User: The target is an archaeal Nudix hydrolase domain-containing protein.

Target sequence: MEEMLDVVNENDEVLRQASRKEAEAKGLLYRASHVFVFFDGRIIVEKRSQEKSKRPGHYSIVGETVQAGENFEHAARRGVHEETGLMAENLRLLRKIIIHDEKEKDNMVSSVFMCQGTGTIKKQDSEVEEILFMGEKEIEEFIKKEKKITPAFIAAFNVYKEAKND

Starting nanobody, numbered sequentially along the chain: QVQLVESGGGLVQAGGSLRLSCGASGTGINVNQMGWYRQASGKQRELVASILRTGFATYADSVKGRFTISRDNAKNTVYLQMNSLKPEDTAVYYCKAYATPSRIVEGYWGQGTQVTVSS

Here is the predicted structure of the unmutated complex.
Amino acid sequence: MEEMLDVVNENDEVLRQASRKEAEAKGLLYRASHVFVFFDGRIIVEKRSQEKSKRPGHYSIVGETVQAGENFEHAARRGVHEETGLMAENLRLLRKIIIHDEKEKDNMVSSVFMCQGTGTIKKQDSEVEEILFMGEKEIEEFIKKEKKITPAFIAAFNVYKEAKND
Amino acid sequence: QVQLVESGGGLVQAGGSLRLSCGASGTGINVNQMGWYRQASGKQRELVASILRTGFATYADSVKGRFTISRDNAKNTVYLQMNSLKPEDTAVYYCKAYATPSRIVEGYWGQGTQVTVSS
Repeated sequence: MEEMLDVVNENDEVLRQASRKEAEAKGLLYRASHVFVFFDGRIIVEKRSQEKSKRPGHYSIVGETVQAGENFEHAARRGVHEETGLMAENLRLLRKIIIHDEKEKDNMVSSVFMCQGTGTIKKQDSEVEEILFMGEKEIEEFIKKEKKITPAFIAAFNVYKEAKND
Repeated sequence: QVQLVESGGGLVQAGGSLRLSCGASGTGINVNQMGWYRQASGKQRELVASILRTGFATYADSVKGRFTISRDNAKNTVYLQMNSLKPEDTAVYYCKAYATPSRIVEGYWGQGTQVTVSS
């Protein structure tokens, strides 16, 4: 019911816990996971539900707030399952980054993952309005033209492109 | 539950044109993303073009400038206008749609339509 988060500094050191309500009100730096979920050979891109408090109706990849005492990997698997119904297989960390969304006062240390999603997609309507399937080139063109893109999606996609070139 | 029916394939001379159609039908369907794939003999099925409900479209490099994907949301129908056809465009073309007959998001394929481009 009430979500408790770990509030961190820019070095990802836990300072204290706070409720999600407090973290949103004060723009506290918390932990998140973002996941490039591959399904049917393409990346899952979500249109966020209109019920979301931050960036409703914006496009993003699977993203999940890390709960107090939870690690980034567990949150990543949980977020994939809760939002899409899929199981995350071969989950691999690409990079940890800091994301600042000044417009929404939404600040996070995010671990960016990729995985293969397996199973049947079941859309979580309270979180996700629409599920789309895009290749890397499609995402690149989409981000250039679509204005309702979360800053997290842009930042995570840059991580993805850099990691693929390694 | 969701059925896709393609039409418009056939035999055409190089440099010619064809227009493919694919209608999606089913009770209470909500058709999201639609697209065209093709499979040449002995090769893997590949994406040709994709289109979102908003009209945002993307294309494989090999067909950019020659093919145009479009859709009619009221009819749940997707089209592929193929111009300046080349023998290497010869393939079975498949329509694909993602639909949500309930909360479940599934991909559906058409039966395929043969396009043959003679030199």

Expert: Every structure and outcome here is computed, so the verdicts reflect predictions rather than measured affinities.

User: The first round changes binder Leu52 to Ile and Thr58 to Ser, both in CDR2. Is this predicted to be the better binder?

Expert: Yes, predicted better, and it becomes the parent. Ile52 rests against target Leu132 and Phe142, as Leu did, and Ser58 keeps the hydrogen bond to target Glu138. The unchanged contacts don't explain the gain, and neither change can be credited alone.

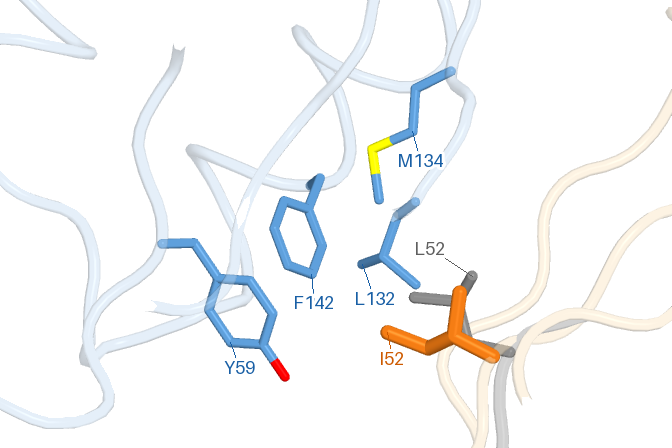
Leu52 to Ile near target Leu132 and Phe142, with the old side chain gray, the new one orange and target residues blue. Each close-up shows one of several predicted models, with close polar atoms joined by dashes; the description keeps to bonds found in a majority of the models.

User: Weaker or stronger: the parent with Thr54 to Tyr and Phe56 to Gly, in CDR2?

Expert: Much weaker, by prediction. Binder Phe56 lies against target Glu141, Phe142 and Lys145, and glycine gives all of that up, while Tyr54 only grazes the target. Stripping the aromatic ring from this helix is the likeliest cost.

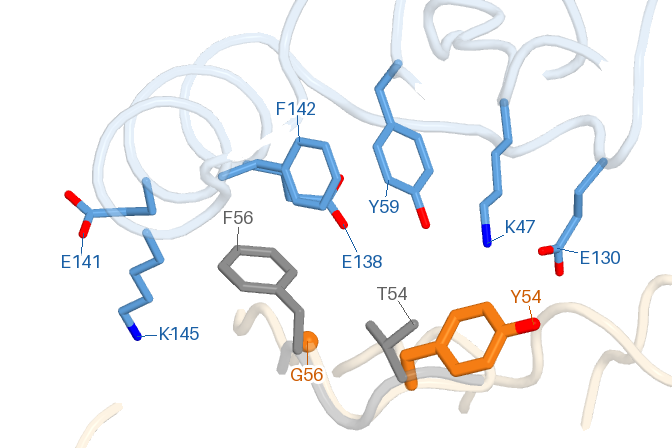
Phe56 to Gly and Thr54 to Tyr, with target Tyr59, Glu141, Phe142 and Lys145.

User: Are Ile52 to Leu, plus Ala99 to Asp and Val105 to Ile in CDR3, likely to make the binder stickier?

Expert: No, likely far less sticky. Leu52 keeps target Leu132 but loses Phe142, and position 99 makes no lasting contact either way. Ile105 adds target Ile131, but binder Ile104 slips off target Thr120. Poorer hydrophobic fit may contribute.

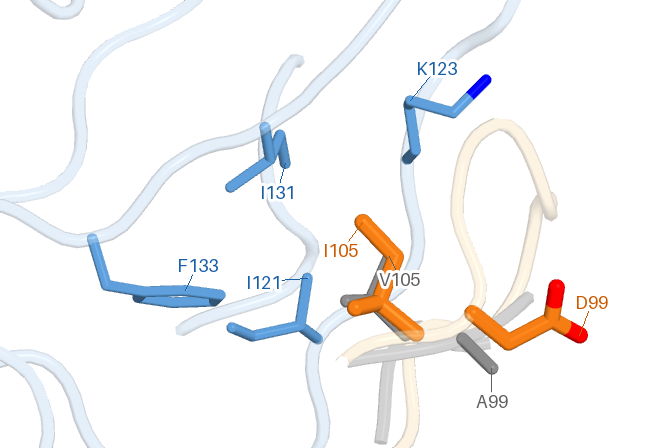
Val105 to Ile and Ala99 to Asp, with target Ile121, Ile131 and Phe133.

User: Should the combination of Ile52 to Leu, Ser58 to Arg and Val105 to Tyr be avoided?

Expert: Yes, predicted binding drops sharply. No reliable binding arrangement emerges, so there are no new contacts to read. Arg and Tyr may be too large for the places Ser and Val occupy, by target Glu138 and by target Ile121 and Phe133.

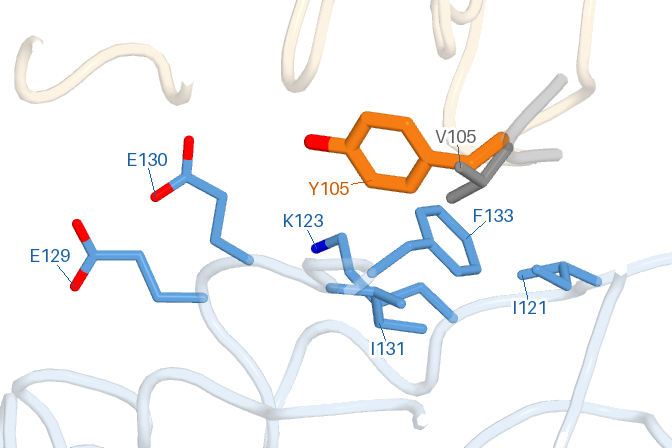
Val105 to Tyr, with target Ile121, Ile131 and Phe133.

User: With Ser50 to Gly in CDR2 and Ile104 to Ser in CDR3, does the binder retain less affinity than the parent?

Expert: Yes, it is predicted to retain far less. Gly50 loses the hydrogen bond to target Glu138. Ile104 nestles against target Thr120 and Lys122, whereas the smaller, polar serine only brushes Ile121 and Lys122. Either loss could matter.

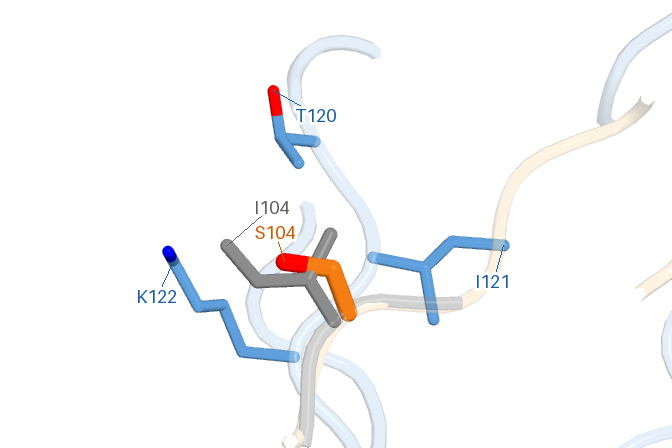
Ile104 to Ser, with target Thr120, Ile121 and Lys122.

User: Is the variant with Asn32 to Tyr, in CDR1, predicted to bind better?

Expert: No, predicted far worse. Asn32 sits against target Glu130, but tyrosine finds no stable contact, and binder Ile104 also loses target Thr120. This change comes alone, which suggests that a large ring fits poorly here.

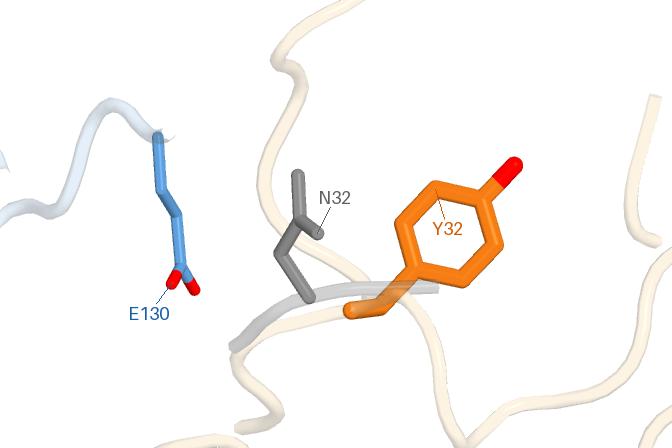
Asn32 to Tyr, with target Glu130.

User: Weaker or stronger with Ile52 to Tyr and Ser58 to Lys?

Expert: Much weaker in the prediction, which cannot place the binder with confidence. Lysine might seem a natural partner for target Glu138, but it is much longer than serine. Tyrosine brings bulk and a hydroxyl to the greasy patch at target Leu132 and Phe142. Either could disturb the fit.

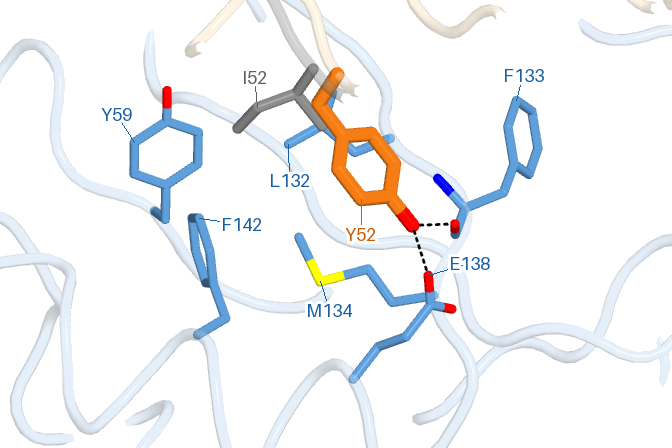
Ile52 to Tyr, with target Leu132, Met134 and Phe142.

User: Are Val31 to Gly in CDR1, Ser58 to Asn and Val105 to Ile likely to make it stickier?

Expert: No, likely less sticky. Asn58 still meets target Glu138 but without the hydrogen bond. Binder Asn32 loses target Glu130, which Gly31 only skims. Ile105 gains target Lys123 and Ile131, so wider contact there doesn't rescue the combination.

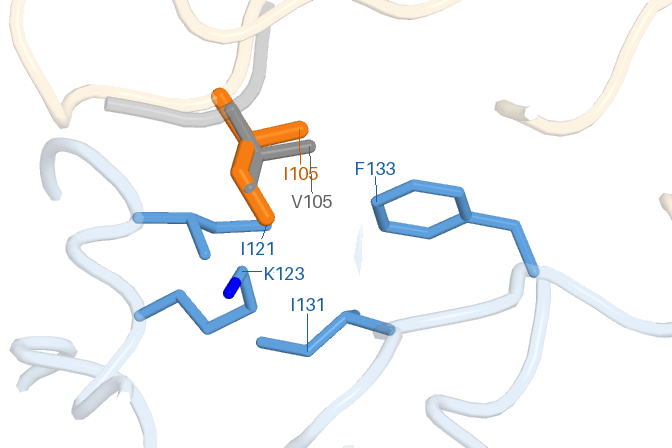
Val105 to Ile, with target Ile121, Lys123, Ile131 and Phe133.

User: Should Asn32 to Pro be avoided?

Expert: No, it boosts predicted binding and gives the new parent. Proline stays against target Glu130, and its compact ring may hold CDR1 in a useful shape. Binder Ser50 loses its hydrogen bond to target Glu138, so that bond looks dispensable.

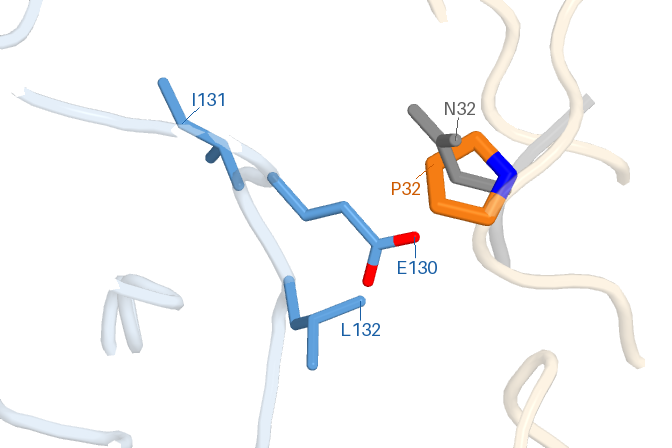
Asn32 to Pro, with target Glu130, Ile131 and Leu132.

User: With Ala57 to Gly and Ser58 to Leu in CDR2, and Tyr98 to Arg in CDR3, does it retain less affinity?

Expert: Yes, far less is predicted. Leu58 adds target Met134 to its contact with Glu138. Arg98 stays on target Phe133 and forms a salt bridge with Asp40, while position 57 remains out of contact. These apparent gains don't account for the drop.

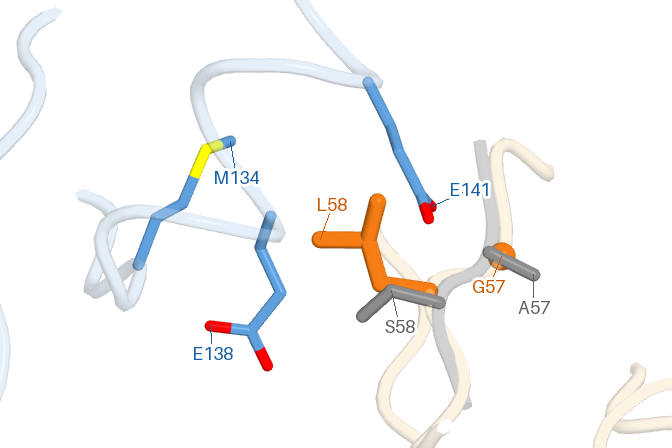
Ser58 to Leu and Ala57 to Gly, with target Met134, Glu138 and Glu141.

User: Is a variant with Gln33 to Glu in CDR1, Ser58 to Gly and Tyr98 to Leu predicted to be the better binder?

Expert: No, predicted far worse, with no dependable model of the complex. In the parent, Gln33 hydrogen-bonds to the backbone of target Phe133, Tyr98 leans on that same residue, and Ser58 touches target Glu138. Glutamate cannot donate a hydrogen bond as glutamine does, which is one possible cause.

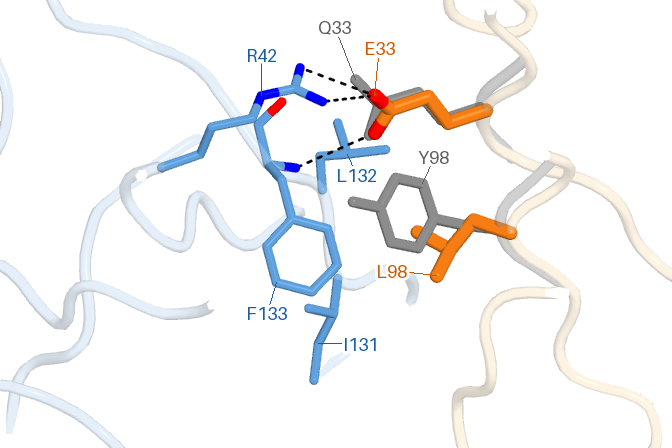
Gln33 to Glu and Tyr98 to Leu, with target Arg42, Leu132 and Phe133.

User: Weaker or stronger with Ser50 to Val, Tyr98 to Met and Val105 to Glu?

Expert: Predicted much weaker. Position 50 stays marginal, and Met98 still reaches target Phe133. Glu105 keeps the backbone hydrogen bond to target Ile121 but loses Phe133. A charge probably suits this hydrophobic spot poorly, though the other changes may share the blame.

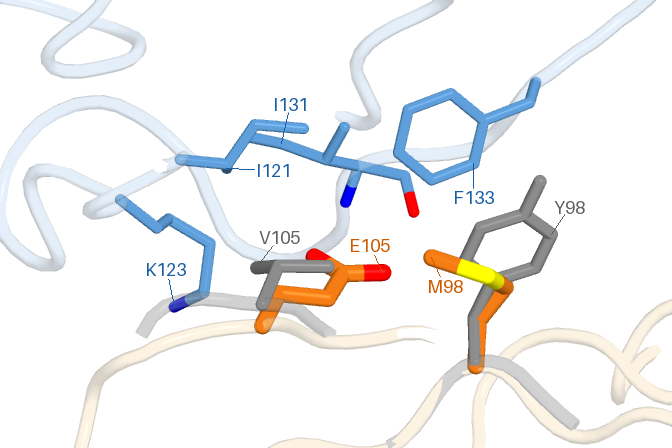
Val105 to Glu and Tyr98 to Met, with target Ile121, Ile131 and Phe133.

User: Are Pro32 to Ser, plus Arg53 to Tyr and Thr54 to Met in CDR2, likely to make it stickier?

Expert: No, likely far less sticky, and the binder shifts on the target. Tyr53 cannot replace arginine's salt bridge with target Glu130. Ser32 still touches that glutamate, and position 54 still just grazes target Tyr59. Losing the charge pair and proline's stiffness may both count.

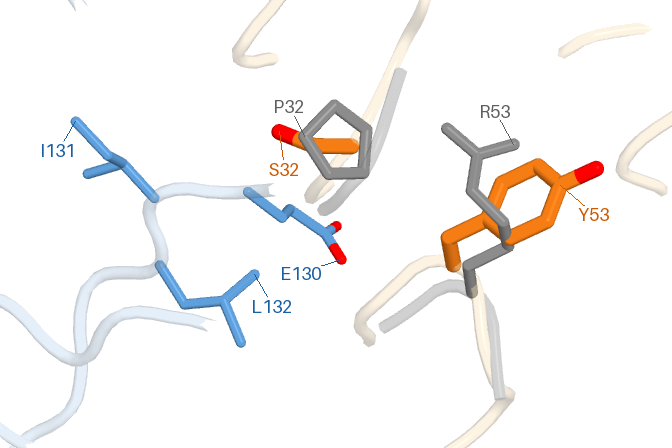
Pro32 to Ser and Arg53 to Tyr, with target Glu130, Ile131 and Leu132.

User: Should Ser50 to Ala together with Ile104 to Trp be avoided?

Expert: Yes, predicted binding drops. Ala50 remains peripheral. Trp104 presses on target Thr120, Ile121 and Lys122, which isoleucine only brushes in this parent. Binder Arg103 also moves against target Lys122, so repulsion between positive charges may offset the extra contact.

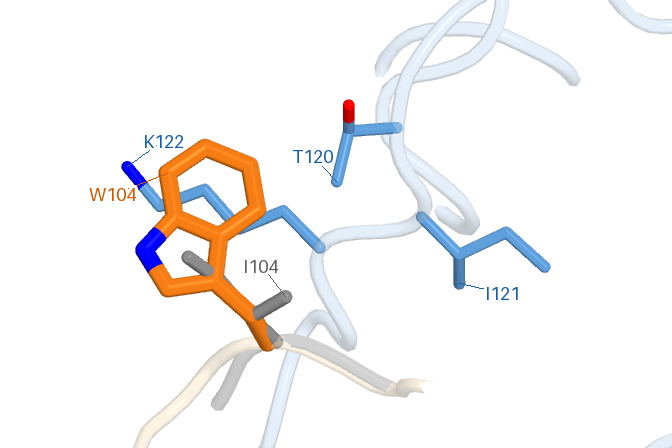
Ile104 to Trp, with target Thr120, Ile121 and Lys122.

User: With Arg103 to Gly, in CDR3, does it retain less affinity?

Expert: No, it is predicted to retain about the same, and the parent stays. Position 103 bonds to target Lys123 backbone to backbone, which glycine does too. The arginine side chain seems to add little here.

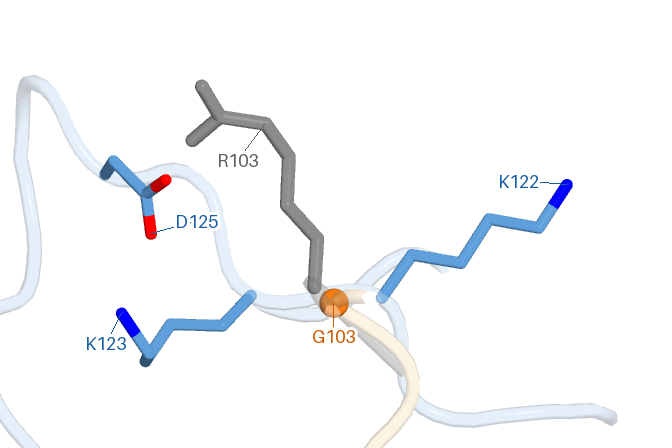
Arg103 to Gly, with target Lys122, Lys123 and Asp125.

User: Is the Ile52 to Phe variant predicted to be the better binder?

Expert: No, predicted worse. Phenylalanine keeps target Leu132 and Phe142 and adds Met134, while binder Lys96 and Tyr98 gain polar bonds to target Asp40. The contacts don't explain the loss, though the patch may suit isoleucine's shape better than a flat ring.

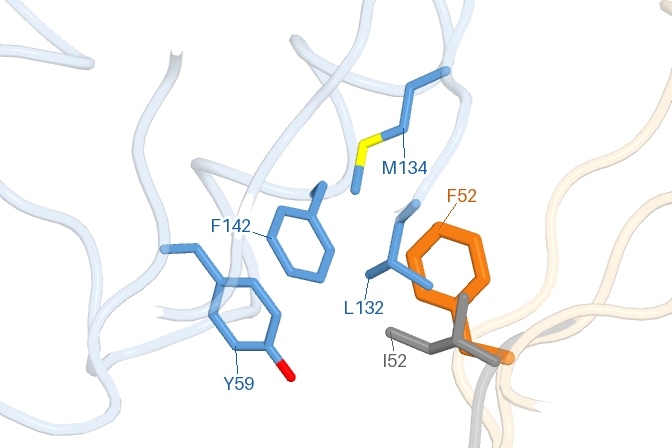
Ile52 to Phe, with target Leu132, Met134 and Phe142.

User: Weaker or stronger with Asn30 to Ser in CDR1, plus Thr100 to Glu and Pro101 to Ile in CDR3?

Expert: Stronger, by prediction, so this becomes the parent. Unlike threonine, Glu100 reaches the target and forms a salt bridge with its Lys123, despite acidic Asp125 nearby. Binder Lys96 pairs with target Asp40, and binder Arg103 settles against target Lys122. Positions 30 and 101 remain out of contact. The new salt bridges plausibly help, but no single change is tested alone.

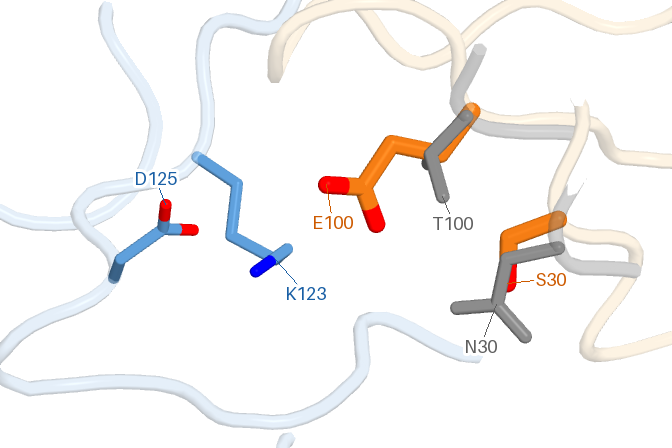
Thr100 to Glu and Asn30 to Ser, with target Lys123 and Asp125.

User: Which design is best overall?

Expert: That latest parent, which is predicted to bind far better than the start and has a confidently modelled interface. It carries Asn30 to Ser, Asn32 to Pro, Leu52 to Ile, Thr58 to Ser, Thr100 to Glu and Pro101 to Ile.

Final sequence: QVQLVESGGGLVQAGGSLRLSCGASGTGISVPQMGWYRQASGKQRELVASIIRTGFASYADSVKGRFTISRDNAKNTVYLQMNSLKPEDTAVYYCKAYAEISRIVEGYWGQGTQVTVSS

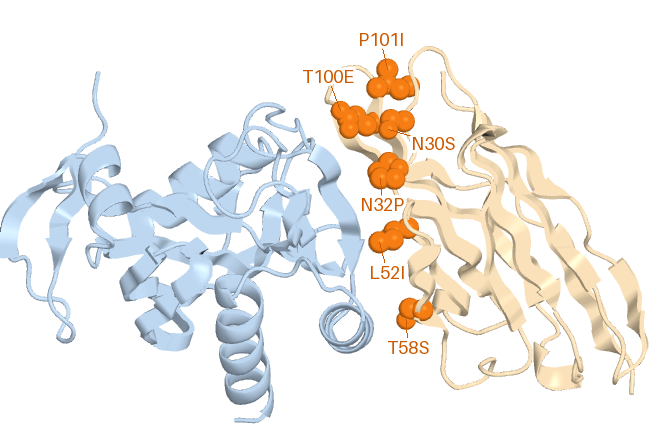
The whole final complex, with the target pale blue, the binder pale orange and the side chains that differ from the start as orange spheres.

User: What does this target want from a binder?

Expert: The predictions favor well-fitted hydrophobic side chains: binder Ile52 and Phe56 around target Leu132 and Phe142, and binder Tyr98 and Val105 on target Phe133. Binder positions 103 and 105 bond through their backbones to target Lys123 and Ile121, while binder Gln33 bonds to the backbone of target Phe133.

Opposite charges surround these contacts. Binder Arg53, Asp61, Lys64, Lys96 and Glu100 pair with target Glu130, Lys137, Glu141, Asp40 and Lys123, respectively, though not all are tested. The best design also has compact, rigid proline at binder position 32 and small, polar serine at 58.

The clearest changes to avoid are tyrosine at binder position 32 and phenylalanine at 52, each predicted worse on its own. Long side chains at 58, a charge at 105, and removing Phe56 or Arg53 also look unfavorable, but appear only alongside other changes. Added contact alone does not reliably improve predicted binding.